Researcher: A tryptophan sits in a loop at almost the very end of the target chain, beside a site made of strands, loops and a helix. The target is a bacterial host attachment protein, and the binder is a 93-residue minibinder.

The target sequence is: MVHHARLWIVIIDGEHVRFLMPQPHRRELHEISARTSPHAGVRSSALGTDRPGRSFESVGATRHAIEPKHDAHERAKAAFLRAVAEEINRAAAEGRFDHLVVVAPVDELPMLTEALSAQASARVVGRLGKDLVKVPIHALPDHLNEWL

The starting binder is: MSEEEKRERRRRILERFERRIGLRIRPFNFRVKNFGRAISSIFSKFKSGKISLEEFRERSNEAIANFADGKKLFEEEVLDEIEDAKELLEEVE

This is the structural model for those sequences.
């Protein structure tokens, strides 16, 4: 046995990412790296008070009261997903993996996959629309059976 | 080892080989689908005027190259499985 294809599993939401690979000949996973968005925990959920009174007061200026809150949250999430996609794209260009599985919440998965390079996209062998970022590594294989 | 034992062992080795080849085919099928999606996207963008003829050619060549890489990987993995099966069968002798 000379060489086997290298599988990367990337588990992400709008705030955290985990890079994993299976161990050879086992259903065990090894975490290559993990990081948290620089905007996690600092995002202003306090900016996003969605109280009825404030909503009514903002109806005449609807873009100002609602869109700034929504835009800031979505911009931070999109920026993090783009940064992760750039990391995946560099790893693909460097030949660090042969197959890629991407795991993200259903609403965020398209943002990640649309930012992948042609080279990285060609290597995607699975997409899973789940938020698994906080699942302990010992429990992850039960969610990933299709690719292990 | 009796001839009957050798026959049974060869059968198990060949069944294992068949199963392992199946496991290599699945990732390759995804590569074929990824290629089809890439080509469809490139054609759609060219038809709608979003990319030039030169960009159409460049992206198509890239998609073809990416698929060729996947085909080469698949061929290498199959050859590895063949060599493994050969080594196991030789041990029965």
């Amino acid at each position: 046995m000379v060489h086997h294809a290298r599988l990367w599993i990337v588990i992400i939401d709008g705030e955290h990412v985990r890079f994993l690979m299976p161990q050879p000949h086992r259903r065990e996973l090894h975490e290559i790296s993990a990081r948290t968005s620089p905007h996690a925990g600092v995002r202003s959920s306090a900016l996003g008070t969605d109280r009825p009174g404030r909503s009514f007061e903002s109806v005449g200026a609807t873009r100002h009261a609602i869109e700034p809150k929504h835009d800031a949250h979505e911009r931070a999430k999109a920026a993090f997903l783009r940064a992760v996609a750039e990391e995946i794209n560099r790893a693909a260009a460097e030949g660090r993996f042969d197959h890629l599985v991407v795991v993200a919440p259903v609403d965020e998965l398209p943002m990640l996959t649309e930012a992948l390079s042609a080279q990285a996209s060609a290597r995607v062998v699975g997409r899973l629309g789940k938020d698994l970022v906080k699942v302990p590594i010992h429990a992850l294989p039960d969610h990933l059976n299709e690719w292990l | 080892m009796s001839e009957e034992e050798k026959r049974e062992r060869r059968r198990r080795i060949l069944e294992r080989f068949e199963r392992r080849i199946g496991l290599r085919i699945r990732p390759f099928n995804f590569r074929v689908k990824n290629f089809g999606r890439a080509i469809s996207s490139i054609f759609s963008k060219f038809k709608s005027g979003k990319i030039s003829l030169e960009e159409f050619r460049e992206r198509s060549n890239e998609a073809i190259a990416n698929f060729a890489d996947g085909k080469k990987l698949f061929e290498e993995e199959v050859l590895d499985e063949i060599e493994d099966a050969k080594e196991l069968l030789e041990e029965v002798e």

Modeller: That tryptophan is the target's Trp147. All the structures and binding effects here come from computation, and none from measurement. Each variant is compared with its parent, the best design up to that point.

Researcher: What happens with arginine 31 to leucine in the binder's first helix, plus leucine 73 to glycine in its second?

Modeller: Computed binding drops sharply, and no reliable complex emerges. In the parent, Arg31 hydrogen-bonds to the backbone of target Asp98 and lies against target Arg123, while Leu73 rests on target Ala5 and Asp98. Leucine's side chain cannot donate that bond and glycine offers no side chain, so either mutation could be responsible.

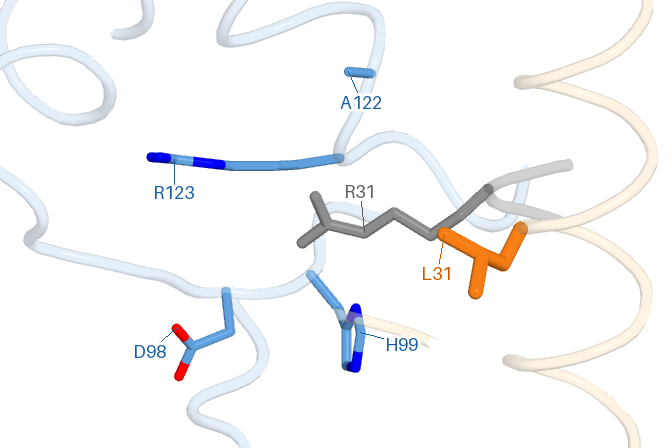
Arginine 31 to leucine near target Asp98, His99, Ala122 and Arg123, with the old side chain gray, the new one orange and target residues blue. These views use one predicted model apiece and draw its polar contacts as dashes; the description keeps to bonds found in a majority of the models.

Researcher: And arginine 31 to glutamate, with aspartate 84 to leucine in the second helix?

Modeller: The pair is predicted to be strongly deleterious, leaving the binder's placement uncertain. Glutamate might seem a better neighbour for the target's positive Arg123, but it cannot donate a hydrogen bond to the Asp98 backbone. Asp84, which touches target Met1, changes too, so the cause is unresolved.

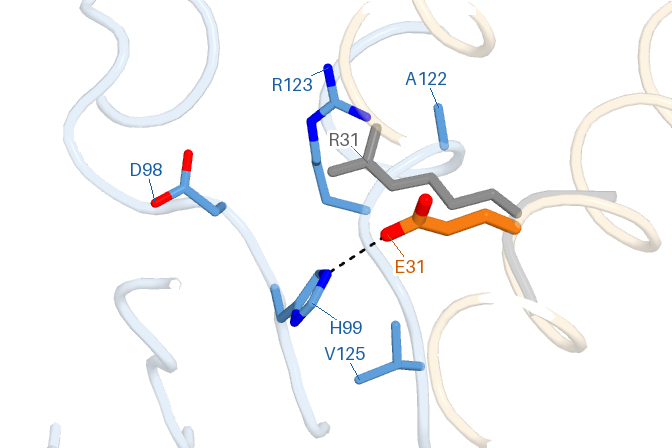
Arginine 31 to glutamate, with target Asp98, His99, Ala122, Arg123 and Val125.

Researcher: What about asparagine 66 to tyrosine and glutamate 77 to aspartate, both in the second helix?

Modeller: Predicted binding is much weaker, with no dependable pose. Asn66 normally hydrogen-bonds to the backbone of target Ala118 and touches Ala122, while Glu77 only grazes target Ala5. Losing that bond may matter, but the mutations cannot be separated.

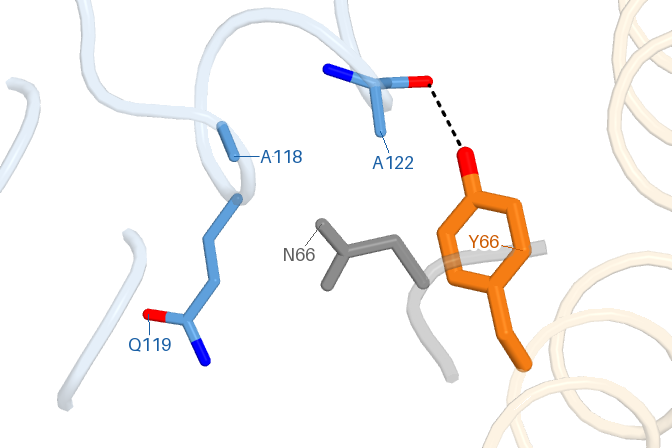
Asparagine 66 to tyrosine, with target Ala118, Gln119 and Ala122.

Researcher: How does glutamate 62 to methionine fare, in the same helix?

Modeller: It underperforms in silico. Glu62 sits against target Ala118, whereas methionine hardly reaches it. Binder Asn34 loses its hydrogen bond to the target's Ala122 backbone, and Arg31 leaves target Arg123 and bonds to His99. New contacts with target Val124 and Leu148 apparently do not compensate.

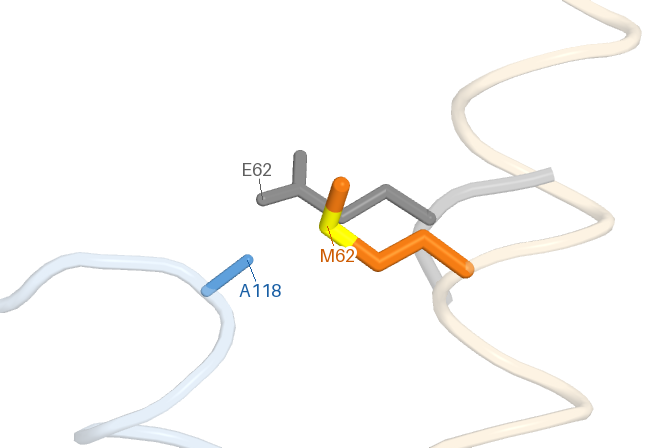
Glutamate 62 to methionine, with target Ala118.

Researcher: Take arginine 20 to methionine in the first helix, with glutamate 77 to tryptophan.

Modeller: The predicted effect is negative. Position 20 merely trades a faint touch on target Met1 for one on His4. Trp77 spreads over target His3, His4, Ala5, Asp98 and His99 and bonds to the His3 backbone, but binder Leu73 loses Ala5. The broader contact brings no overall benefit, for reasons that are unclear.

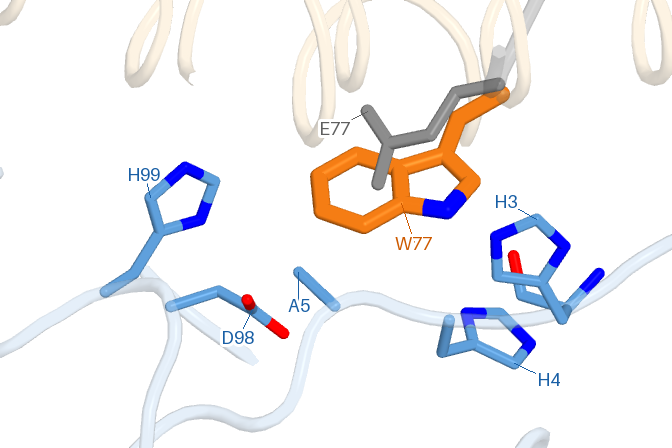
Glutamate 77 to tryptophan, with target His3, His4, Ala5, Asp98 and His99.

Researcher: What does arginine 31 to asparagine do alone?

Modeller: Computed binding goes down steeply, and the complex is no longer reliably modelled. This isolates position 31. Asparagine can donate hydrogen bonds but is short, so I infer that reaching the target's Asp98 backbone takes a long donor. That fits the leucine and glutamate variants too.

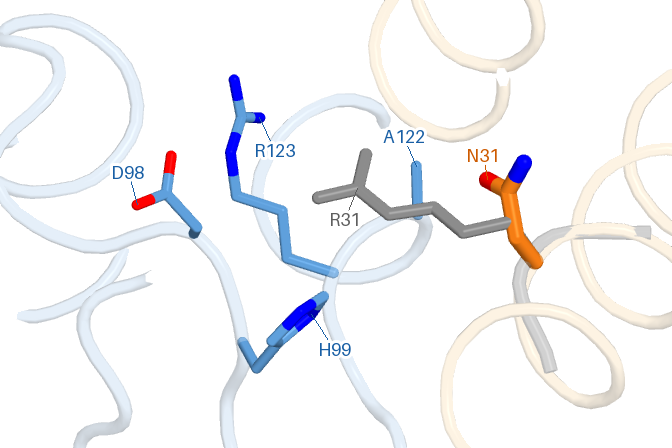
Arginine 31 to asparagine, with target Asp98, His99, Ala122 and Arg123.

Researcher: And glutamate 62 to glutamine, with glutamate 81 to arginine in the second helix?

Modeller: This variant underperforms badly in silico, with no trustworthy pose. Glu62 touches target Ala118, and Glu81 has no consistent partner. Both mutations make the binder more positive, which might suit this arginine-bearing site poorly, but the contacts do not settle it.

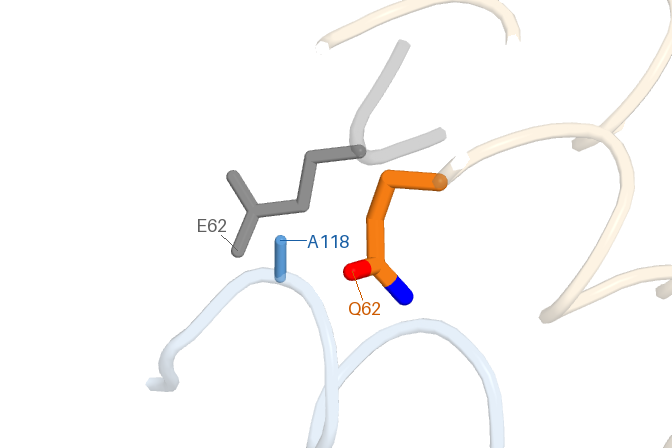
Glutamate 62 to glutamine, with target Ala118.

Researcher: What about glutamate 15 to aspartate and phenylalanine 30 to alanine, both in the first helix?

Modeller: Together they are predicted to be beneficial, and this variant becomes the parent. Position 15 makes no lasting target contact either way. Ala30 keeps the contact Phe30 makes with target Val125, so the ring seems dispensable. A small side chain may let the helix sit more comfortably, though neither mutation is isolated.

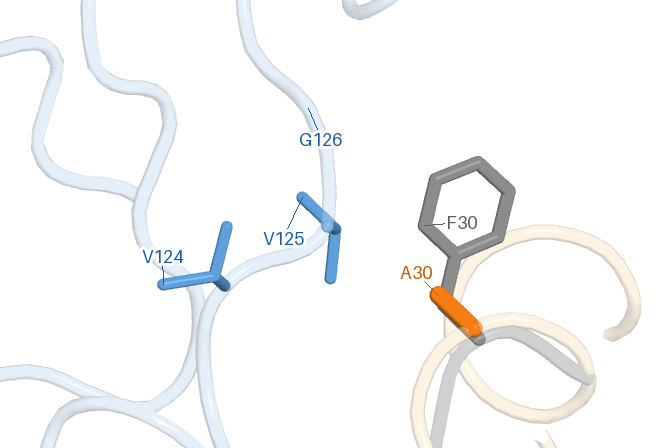
Phenylalanine 30 to alanine, with target Val124, Val125 and Gly126.

Researcher: How does arginine 20 to phenylalanine compare?

Modeller: It is predicted to be neutral, so the parent stays. Arg20 has no stable partner in this parent, and phenylalanine only brushes target His25. Binder Arg26 gains a contact with target Glu146, without any clear benefit.

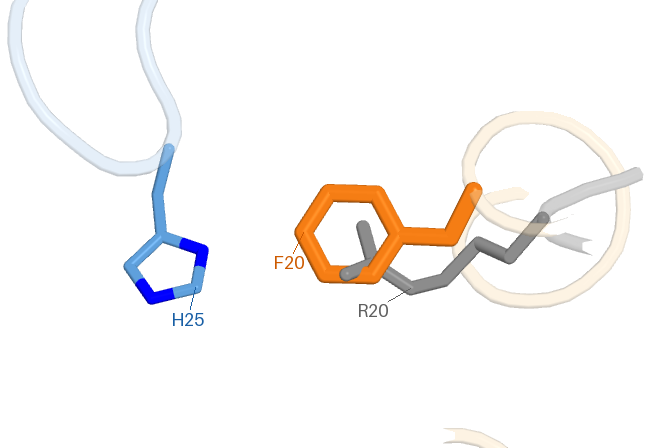
Arginine 20 to phenylalanine, with target His25.

Researcher: Consider proline 27 to histidine in the first helix, with asparagine 66 to tryptophan.

Modeller: Computed binding goes up, and both mutations are carried forward. Pro27 touches only target His99, whereas histidine also reaches Val125 and hydrogen-bonds to the Trp147 backbone. Trp66 gives up asparagine's bond to the target's Ala118 backbone but covers Ala118, Gln119 and Ala122, so that bond is not essential here.

Binder Arg16 and Arg20 also engage target His25, and Leu23 meets Trp147, while Glu62 leaves Ala118. Either mutation, or both, could account for the gain.

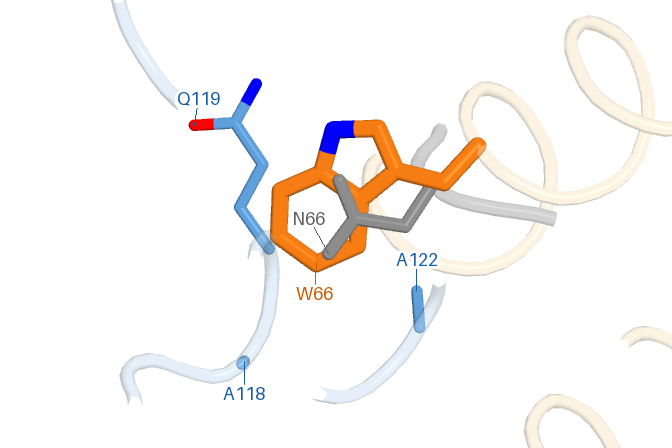
Asparagine 66 to tryptophan, with target Ala118, Gln119 and Ala122.

Researcher: What follows from arginine 26 to tyrosine in the first helix, with leucine 73 to isoleucine?

Modeller: The predicted effect is strongly negative. Arg26 bonds to the backbone of target Glu146, while tyrosine bonds to Glu146 and Trp147 and leans against the latter. However, Ile73 keeps only target Asp98, losing Ala5 and His99. Binder His27 also loses its bond to Trp147, and Trp66 loses Ala122. The new shapes may unsettle both helices.

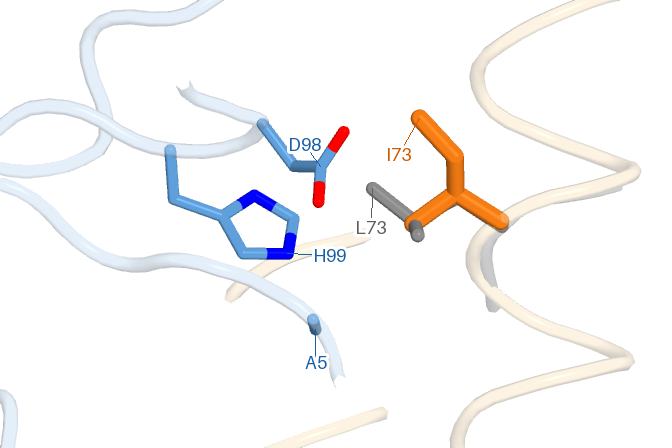
Leucine 73 to isoleucine, with target Ala5, Asp98 and His99.

Researcher: And glutamate 81 to lysine, with aspartate 84 to threonine?

Modeller: Predicted binding is weaker. In the parent, Asp84 rests against target His25 and Glu81 skims it, but neither replacement holds a contact. The binder also loses hydrogen bonds from Arg16 to His25, His27 to Trp147 and Glu77 to His99, although Glu77 finds the Ala5 backbone. Acidic side chains may suit the loop containing target His25, Arg26 and Arg27.

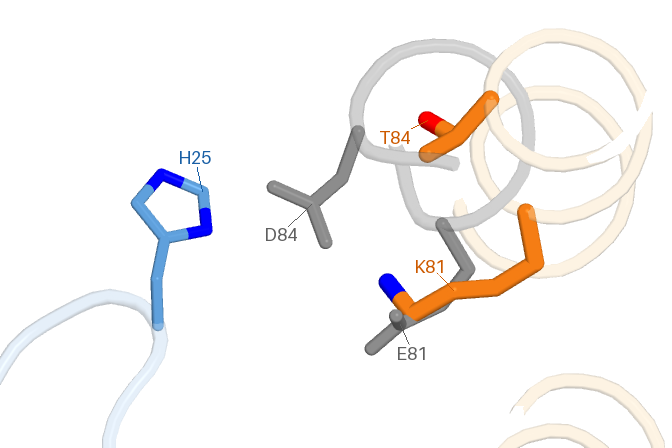
Glutamate 81 to lysine and aspartate 84 to threonine, with target His25.

Researcher: What about arginine 20 to phenylalanine together with histidine 27 to leucine?

Modeller: Computed binding falls a long way. Leu27 still touches target His99 and Val125 but cannot keep the bond to Trp147. Phe20 retains contact with target His25, though binder Arg16 loses its bond there and Arg31 leaves target Arg123. I suspect position 27, but Phe20's earlier neutral result comes from a different parent.

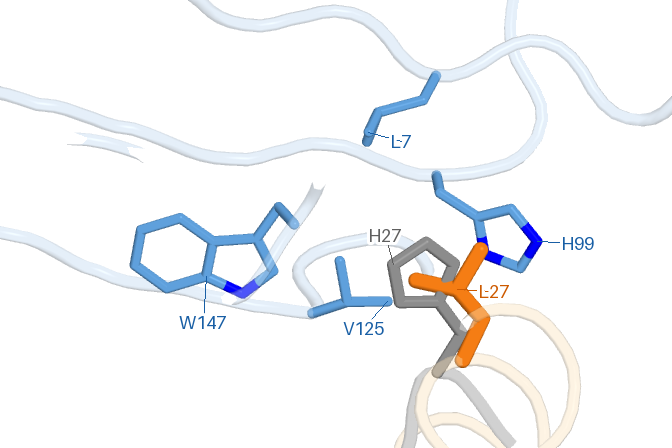
Histidine 27 to leucine, with target Leu7, His99, Val125 and Trp147.

Researcher: How does histidine 27 to tyrosine do by itself?

Modeller: It outperforms the parent in silico and replaces it. Tyrosine keeps target His99, Val125 and the bond to the Trp147 backbone, and also lies against Trp147. Binder Arg19 gains a bond to the target's Leu148 backbone, and Arg26 settles against Glu146. A larger ring with a hydrogen-bonding tip probably bridges the target's strand and terminal loop better.

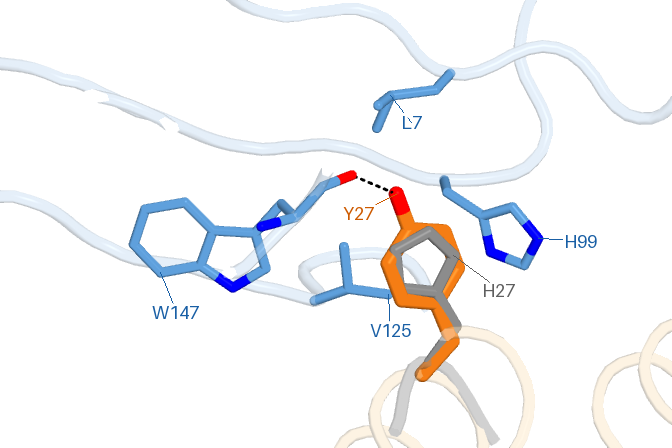
Histidine 27 to tyrosine, with target Leu7, His99, Val125 and Trp147.

Researcher: And tyrosine 27 to threonine, with glutamate 81 to tyrosine?

Modeller: That is predicted to be highly deleterious, and no convincing complex forms. Threonine has a hydroxyl but probably lacks the reach to span target His99, Val125 and Trp147. Replacing Glu81, which lightly touches target His25, may contribute as well.

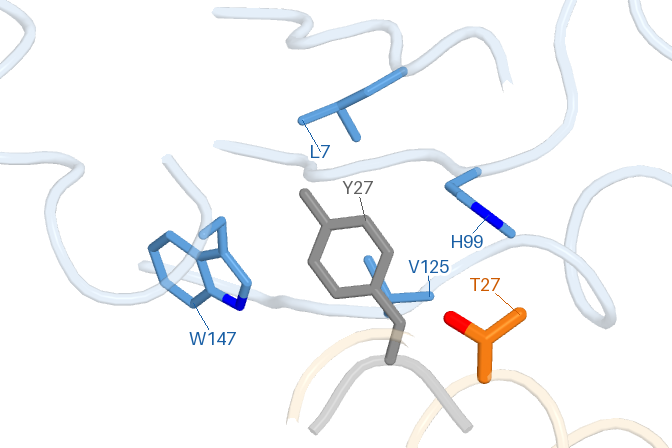
Tyrosine 27 to threonine, with target Leu7, His99, Val125 and Trp147.

Researcher: What about tyrosine 27 to proline, restoring the starting residue?

Modeller: Predicted binding is far weaker, without a credible pose. Proline lacks the aromatic surface and the hydrogen-bond donor that engage target Trp147, and it can strain a helix. The starting design does form a modelled complex with proline, so its effect seems to depend on the other mutations.

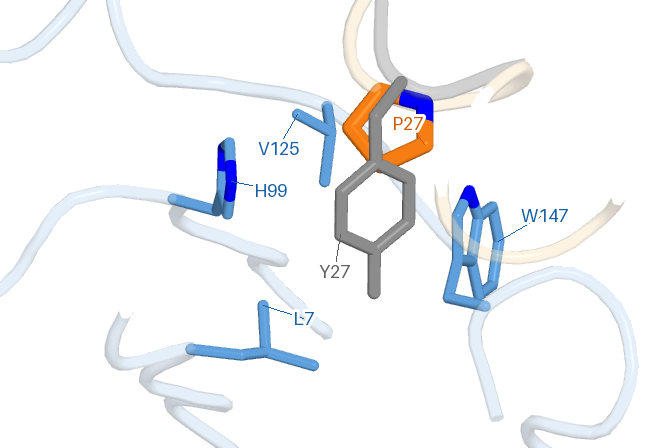
Tyrosine 27 to proline, laid onto the parent's pose, with target Leu7, His99, Val125 and Trp147.

Researcher: How do alanine 30 to threonine and glutamate 77 to serine fare?

Modeller: Computed binding is essentially unchanged, and the parent is retained. Threonine touches target Val125 as alanine does. Serine loses Glu77's contact and hydrogen bond with target His99 and only grazes Ala5. Binder Arg31 now bonds to His99 and Asp80 lies against target His25, which may offset the loss.

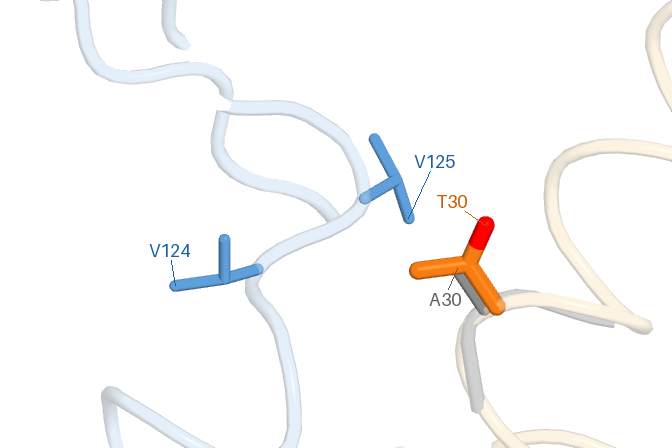
Alanine 30 to threonine, with target Val124 and Val125.

Researcher: Which design is best overall?

Modeller: The one carrying glutamate 15 to aspartate, proline 27 to tyrosine, phenylalanine 30 to alanine and asparagine 66 to tryptophan. Its predicted binding is far stronger than the starting design's, and its interface is modelled with confidence.

Its sequence is: MSEEEKRERRRRILDRFERRIGLRIRYFNARVKNFGRAISSIFSKFKSGKISLEEFRERSNEAIAWFADGKKLFEEEVLDEIEDAKELLEEVE

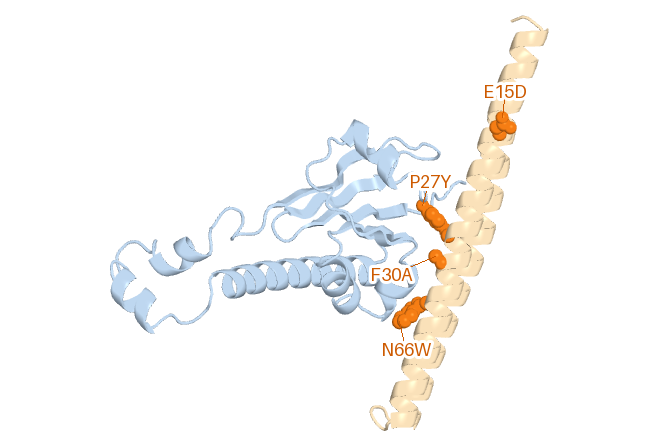
The whole final complex, with the target pale blue, the binder pale orange and side chains that differ from the start as orange spheres.

Researcher: So what does this target want from a binder?

Modeller: The predictions most clearly favor two features of the first helix. Position 27 wants a hydrogen-bonding aromatic, preferably tyrosine, spanning target His99, Val125 and Trp147. Position 31 wants arginine's long reach to the Asp98 backbone, despite the nearby positive Arg123.

Around these, the best model has a small residue at 30 against target Val125, Asn34 bonding to the backbone of Ser121, Ala122 and Val124, and Arg19, Leu23 and Arg26 holding the target's tail. Binder Arg16 and Arg20 engage target His25. In the second helix, paired mutations tentatively favor tryptophan at 66 over the target's helix, leucine at 73 beside Asp98, and acidic residues near His25.

The predictions argue against short or nonpolar replacements at 27 and 31, methionine at 62, and probably positive charge at 81. They also warn against adding bulky contacts at the expense of existing ones.